# A minibinder on the helical face of a glycosyltransferase domain

The starting design, an 88-residue minibinder, laid its second and third helices against a glycosyltransferase 2-like domain-containing protein. All structures and binding outcomes described here were computed, and none was measured in an assay.

Target sequence: MTLDILMPFYGRVDQFRSAVESVRAQTSADWRLVIVDDVYPDTSAGEWALGLDDPRISYLRNERNLGVSGNFNRCVSLIENDFAVIMGCDDVMRPGYVARIEQLRSRFPDADLLQPGVSVIDQNGDPALPLADRVKTVLRPRGPRPRVLGGEELAASLLRGNWCYFPSLCWRSSRLREFGFREDRRVVQDLTLIMQIVLSGGSLVLDDEVVFDYRRHAASVSSQGGVDGSKFAEEREVFYEAADRCDALGWHRAARVARRHVPSRLNALSELPAALRSGDSDGRRALLRHVLGGR

Starting design: MSDKITFEEAIDELREAGFDAYRDGDIATVEIESGDETFTFELDENDDDSYIDMEIALALIDAKKDSSDEDFRLIVKLAHKLYKKFKE

Backbone model:
Amino acid sequence: MTLDILMPFYGRVDQFRSAVESVRAQTSADWRLVIVDDVYPDTSAGEWALGLDDPRISYLRNERNLGVSGNFNRCVSLIENDFAVIMGCDDVMRPGYVARIEQLRSRFPDADLLQPGVSVIDQNGDPALPLADRVKTVLRPRGPRPRVLGGEELAASLLRGNWCYFPSLCWRSSRLREFGFREDRRVVQDLTLIMQIVLSGGSLVLDDEVVFDYRRHAASVSSQGGVDGSKFAEEREVFYEAADRCDALGWHRAARVARRHVPSRLNALSELPAALRSGDSDGRRALLRHVLGGR
Amino acid sequence: MSDKITFEEAIDELREAGFDAYRDGDIATVEIESGDETFTFELDENDDDSYIDMEIALALIDAKKDSSDEDFRLIVKLAHKLYKKFKE
């Protein structure tokens, strides 16, 4: 039951080293790590990783920068086992992660997605709970854990707001290969792929055992794409496409949630002060259109 | 171990941020000035649509911390319009 851990790499070398060491510190030995360097300028990361001389770790450098979704798809192409995680190079996998995934796979062999418990940390590794993560706690389904979710109820829940943490999420590899990541999506690729799986009848196991530390960055793509509105244009496309597909399945409650996408509209609203200070009139108009507009 | 924010914690945070929030049984009411109107919404854990009210509450708490008084008034006005779109 070897777990494929794929690590697309483009980022701070010190955080990358911590991420790799956290994988090496797993209590279970049943993993392989494949690091895919998307042509990061500082090559000392690769030199360090190769110097570890760990037969469970492979380091690959792309011939050209593929971008976020392209590098994710390269990672998917390198999967060899039945389950995989696409771990962020800035995150920390707690020692029990692989062992917990093994337990959940054994208990729920038909599940396509496994969401373990996640703690949020800042740039210094200290606990943090910014608004985005507080919203996830409100939206996350209640009930006993581990909990199996699927169908319209799972679709509606995720469409209210994606409470999953992508780098911690364990995927059935056949589902990743079937759908892949859309390369026209930079910031919403996780929700897009998750919804494709759910709409095709896939299930998710939601667990509370914290085995993963997710690092939240102030200067993330979502922060920058938020002020100019590009993040929300991508989100709007996902939500209206999901609404149409839900209606086609007879999931009319989930379709209504998708058309509302209230958390997405509120996120755009929260970016308005920064957009006003920036003087970006196109960004301001895009944000207002997203907050109050229709299709 | 849980990272969930409880209903009670949300009410306490609203009050700490200076909003007029009060509980009547299983429902908490939040009142916010929106121009010449009062923007009122209700937090009810048993209502499937109360996630909208909770999300607005969280967004406004954060906006009050991070915004000038003038920017905050704009955010409240737009949040009120959004609320009317989907809850009224």

Residues numbered above 100 belong to the target, and the rest to the binder. Helix 2 rested on a largely nonpolar surface that included Val135, Val138, Leu139, Val262 and Pro263. Helix 3 covered Leu266, Leu269, Pro273, Leu288 and Leu292. At the rim, binder Asp3, Glu13 and Asp49 formed salt bridges with Arg140, Arg134 and Arg260, respectively. This design served as the first running best.

## The two contact helices

The first candidate changed Tyr51 to Trp in helix 2, and its predicted binding was far weaker than that of the running best. The tyrosine had lain against target Leu139 and Arg160. With tryptophan, the binder could not be placed reliably, so the larger ring may not have fitted.

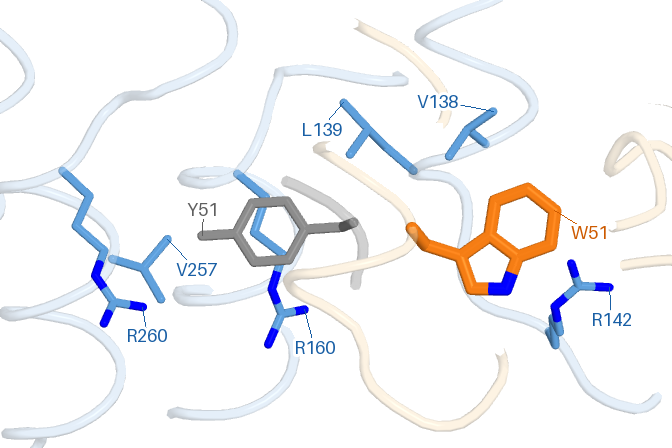
Tyr51 to Trp, overlaid on the earlier pose near Leu139 and Arg160, with the old side chain gray, the new one orange and target residues blue. These views use one predicted model apiece and draw its polar contacts as dashes; the discussion ignores those that don't recur across predictions.

Where Ala79 was changed to Leu in helix 3, predicted affinity fell sharply. Alanine had only grazed target Leu269. Leucine pressed against it, but the binder shifted, losing the salt bridges to Arg140 and Arg260 and the contact between Tyr51 and Arg160. The added bulk probably pushed a close-fitting helix out of place.

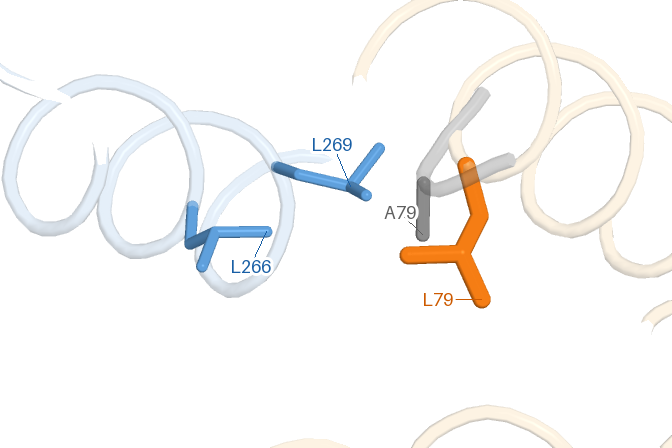
Ala79 to Leu beside target Leu266 and Leu269.

With Ile52 to Phe and Asp71 to Ser made together, modelled recognition deteriorated greatly. Phenylalanine kept the contact with target Val262, while serine left Pro273 and merely brushed Leu276. Tyr51 also parted from Arg160. Either swap could have been responsible.

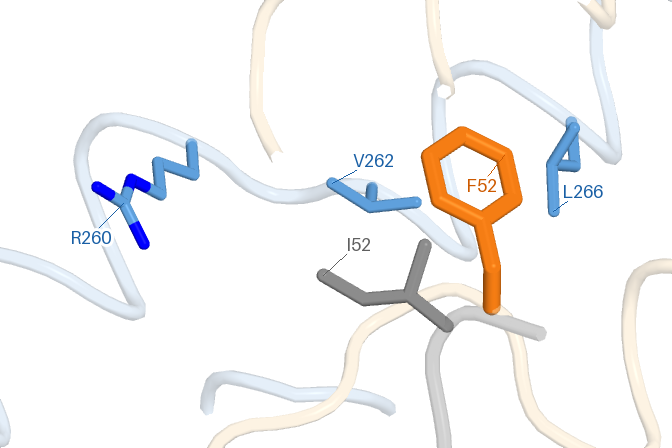
Ile52 to Phe near target Arg260, Val262 and Leu266.

## The charged rim

Predicted engagement persisted essentially unchanged in the candidate carrying Asp3 to Glu and Glu13 to Asp. In the N-terminal loop, Glu3 gave up the contacts with target Thr137 and Arg140, whereas the shorter Asp13 in helix 1 still paired with Arg134. The bridge to Arg140 therefore seemed dispensable.

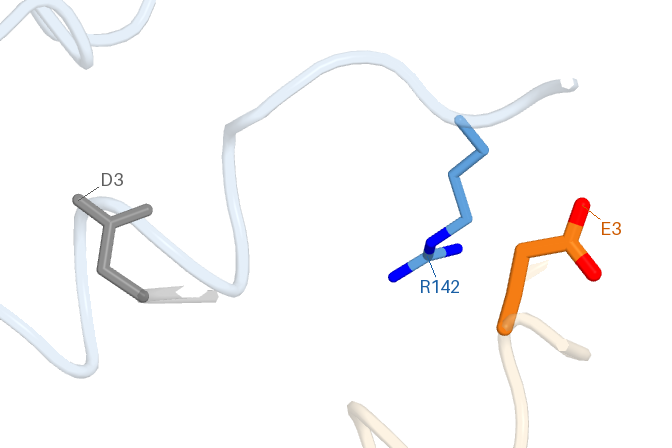
Asp3 to Glu near target Arg142, with the old binder overlaid on the new pose.

The computed comparison placed Lys85 to Asp far below the running best. From helix 3, lysine had lightly touched target Arg265, Leu292 and Gly293. Aspartate made no lasting contact despite the nearby arginine, and Leu58 lost Val135. These small changes did not readily explain the drop, though aspartate's short reach and poor helix-forming tendency may have contributed.

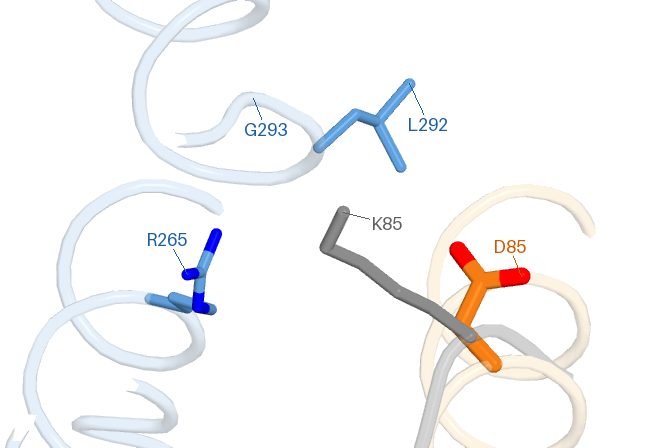
Lys85 to Asp near target Arg265, Leu292 and Gly293.

The next candidate changed Asp62 to Glu in helix 2, and its modelled binding was on par with the running best. Both acids rested on target Leu131, suggesting that this edge position had room for another methylene group but little use for it.

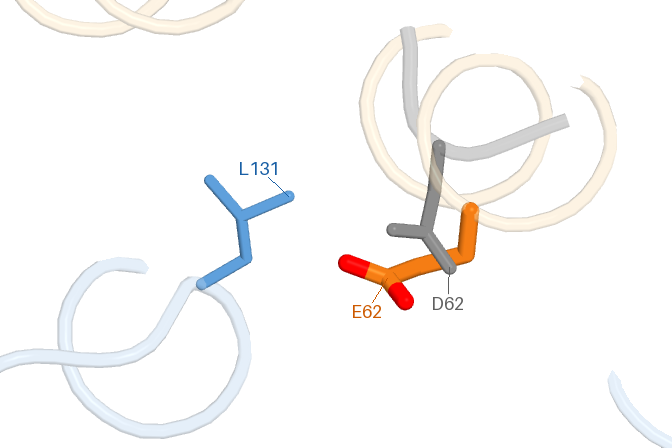
Asp62 to Glu beside target Leu131.

## Helix 3 and the N-terminal loop

Where Lys81 became Tyr, predicted affinity was preserved. The ring lay on target Leu292, as the lysine had. Elsewhere, Tyr51 gained Pro263 while the bridges to Arg140 and Arg260 lapsed. An aliphatic stem and an aromatic face apparently covered this leucine about equally well.

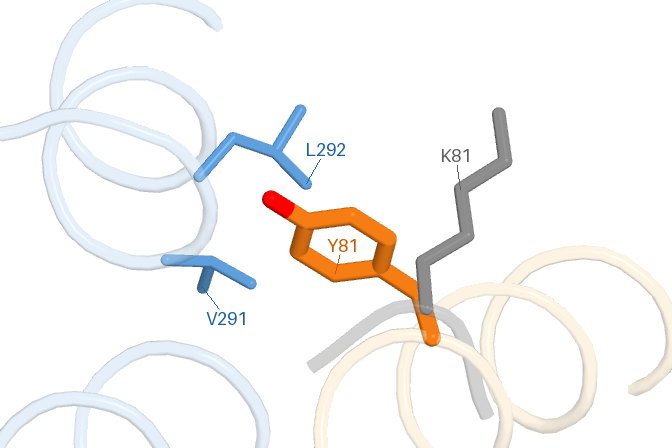
Lys81 to Tyr beside target Val291 and Leu292.

With Leu78 changed to Ile, modelled recognition deteriorated. Isoleucine retained target Leu269 and Leu288 and added Leu292, although Leu58 lost Arg134. The wider contact did not help, perhaps because a side chain branched close to the backbone suited the helix less well.

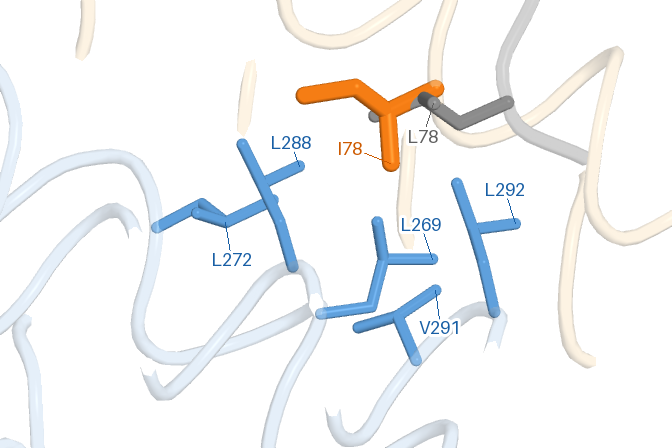
Leu78 to Ile among target Leu269, Leu288 and Leu292.

Predicted engagement waned severely with the paired swaps Asp71 to His and Leu74 to Phe. Position 71 moved from target Pro273 to Leu276, and position 74 traded a glancing touch on Leu276 for packing against Leu288. Both candidates that replaced Asp71 thus lost its proline contact and fared badly, but each carried another swap, leaving the cause uncertain.

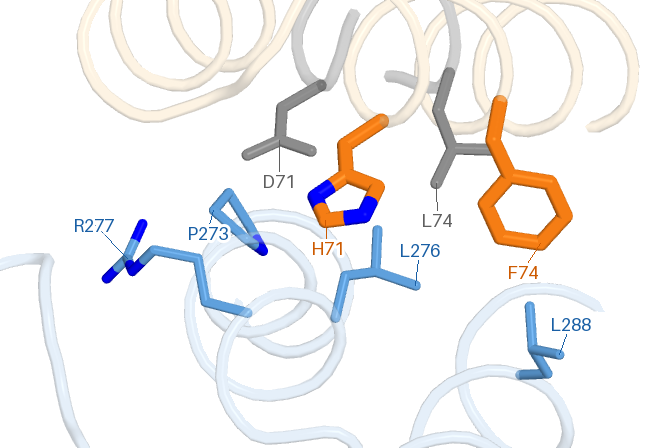
Asp71 to His and Leu74 to Phe near target Pro273, Leu276 and Leu288.

Lys4 to Arg, in the N-terminal loop, came out level with the running best in the predictions. Arginine added packing against target Thr137 and Arg142 but still held a positive charge near the latter, so any benefit may have been offset by repulsion.

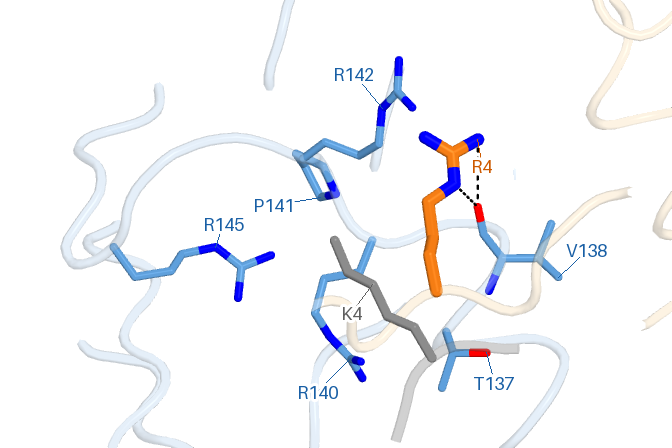
Lys4 to Arg near target Thr137 and Arg142.

## Along helix 2

For the candidate changing Glu55 to Leu, predicted binding was stronger than that of the running best. Glutamate had sat against target Leu139 and Pro263, an oily setting for a carboxylate. Leucine kept Pro263 and reached Val135 and Val262, although Ile56 lost Leu266. Matching a nonpolar side chain to a nonpolar patch probably explained the gain. This candidate became the running best, and Leu55 was carried forward.

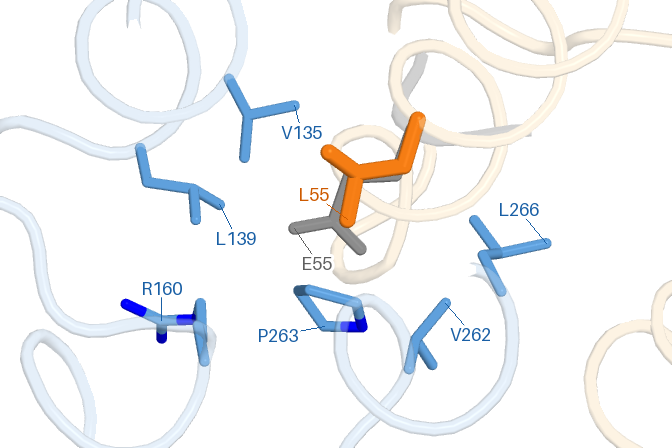
Glu55 to Leu among target Val135, Leu139, Val262 and Pro263.

Where Tyr51 was changed to Phe, predicted affinity slipped. Without the hydroxyl, the ring no longer stayed against target Leu139 and Arg160, and nearby Met54 and Leu55 lost Val138 and Val262, respectively. Taken with the tryptophan result, this suggested that the site suited both tyrosine's size and its polar tip.

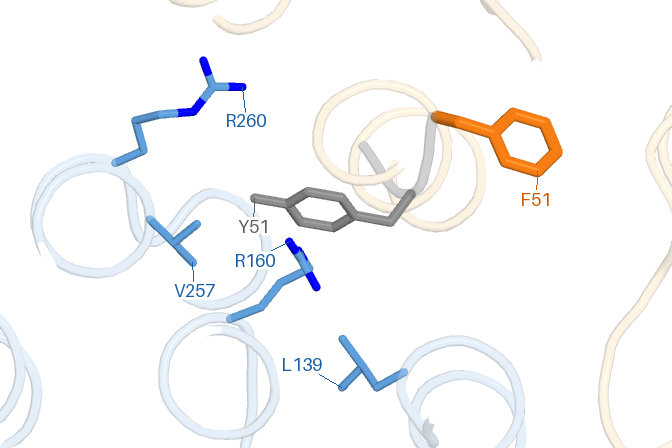
Tyr51 to Phe near target Leu139 and Arg160.

With Asp49 changed to Tyr, modelled recognition worsened. The salt bridge to target Arg260 gave way to faint contact with Arg160 and Arg253, and Leu55 lost Val262. An acid seemed the better match for this cluster of arginines, even though the bridge itself had lapsed without penalty in the Tyr81 candidate.

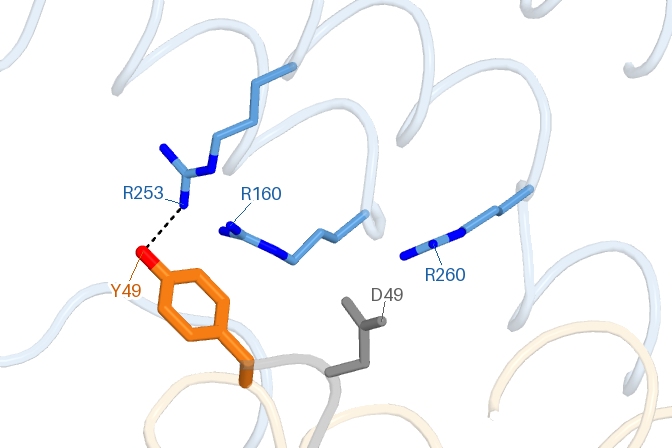
Asp49 to Tyr among target Arg160, Arg253 and Arg260.

## Helix 1, the connecting loop and helix 3

Predicted engagement intensified with Ala10 to Leu and Ser67 to Phe. Position 10, in helix 1, had no regular target contact before or after. In the loop preceding helix 3, serine had also been unengaged, but phenylalanine settled on target Pro273, and Ile56 regained Leu266. Aromatic rings pack well on proline, which offered a plausible explanation, though Leu10 could have helped within the binder's fold. Both swaps passed into the new running best.

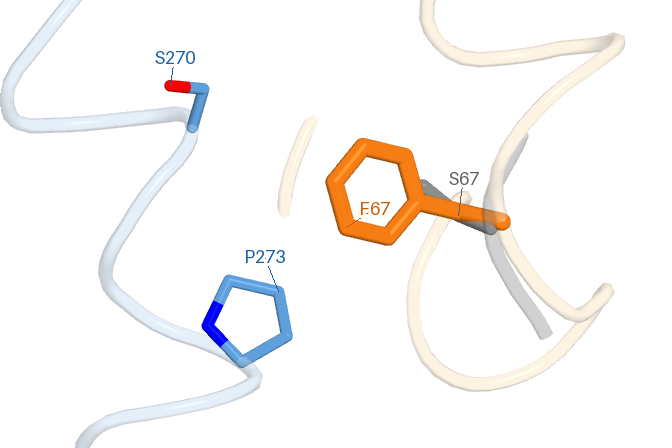
Ser67 to Phe near target Ser270 and Pro273.

The computed comparison put Phe86 to Leu, in helix 3, above the running best, and the swap was kept. Leucine held on to target Arg260 and Val262 but released Arg265, while Lys85 lost a hydrogen bond to the Leu292 backbone. These losses did not explain the gain, although the smaller side chain may have fitted more easily.

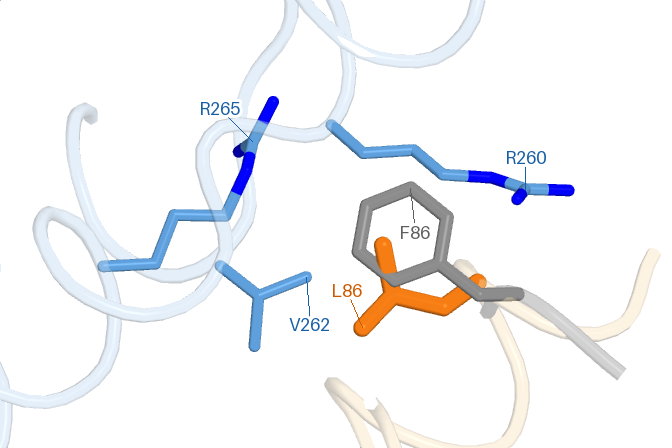
Phe86 to Leu near target Arg260, Val262 and Arg265.

For the candidate combining Glu13 to Tyr with Leu82 to Pro, predicted binding was far weaker than that of the running best, and no dependable pose emerged. Glu13 had paired with target Arg134, and Leu82 had nestled against Arg265, Leu266 and Val291. Proline probably disrupted helix 3, but the removal of the acid could also have mattered.

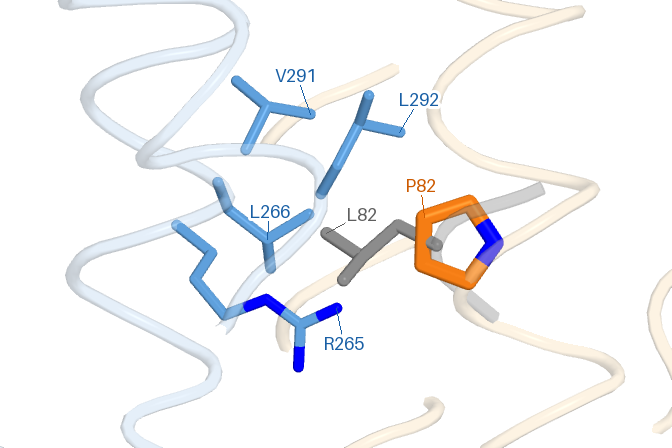
Leu82 to Pro near target Arg265, Leu266 and Val291.

## What the target asked of a binder

The best design overall combined Ala10 to Leu, Glu55 to Leu, Ser67 to Phe and Phe86 to Leu. It was predicted to bind far better than the starting design, with a confidently modelled interface.

Final design: MSDKITFEELIDELREAGFDAYRDGDIATVEIESGDETFTFELDENDDDSYIDMLIALALIDAKKDFSDEDFRLIVKLAHKLYKKLKE

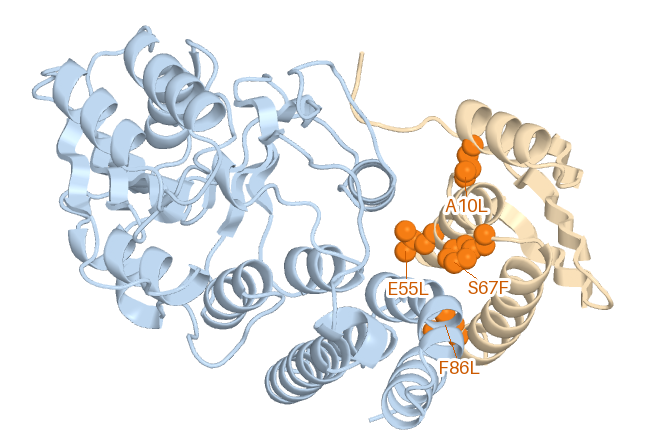
The whole final complex, with the target pale blue, the binder pale orange and side chains differing from the start as orange spheres.

The predictions favored closely fitted nonpolar side chains at the center: Leu55 on the patch formed by target Val135, Leu139, Val262 and Pro263, Leu78 against Leu269 and Leu288, and Leu86 beside Val262. Ile75 and Leu82 extended this surface. Position 51 was best served by tyrosine, and position 79 by the small alanine. Phe67 on Pro273 was favored in company with Leu10.

Around the rim, the best design faced the target's arginines with acids, including Glu13, Asp49 and Asp71, and it retained Lys85. Positions 3, 4, 62 and 81 tolerated the alternatives tried. The predictions argued against a carboxylate in the central patch, extra bulk at 51 or 79, isoleucine at 78, tyrosine at 49, aspartate at 85 and, probably, proline within helix 3. Added contact alone did not reliably improve predicted binding.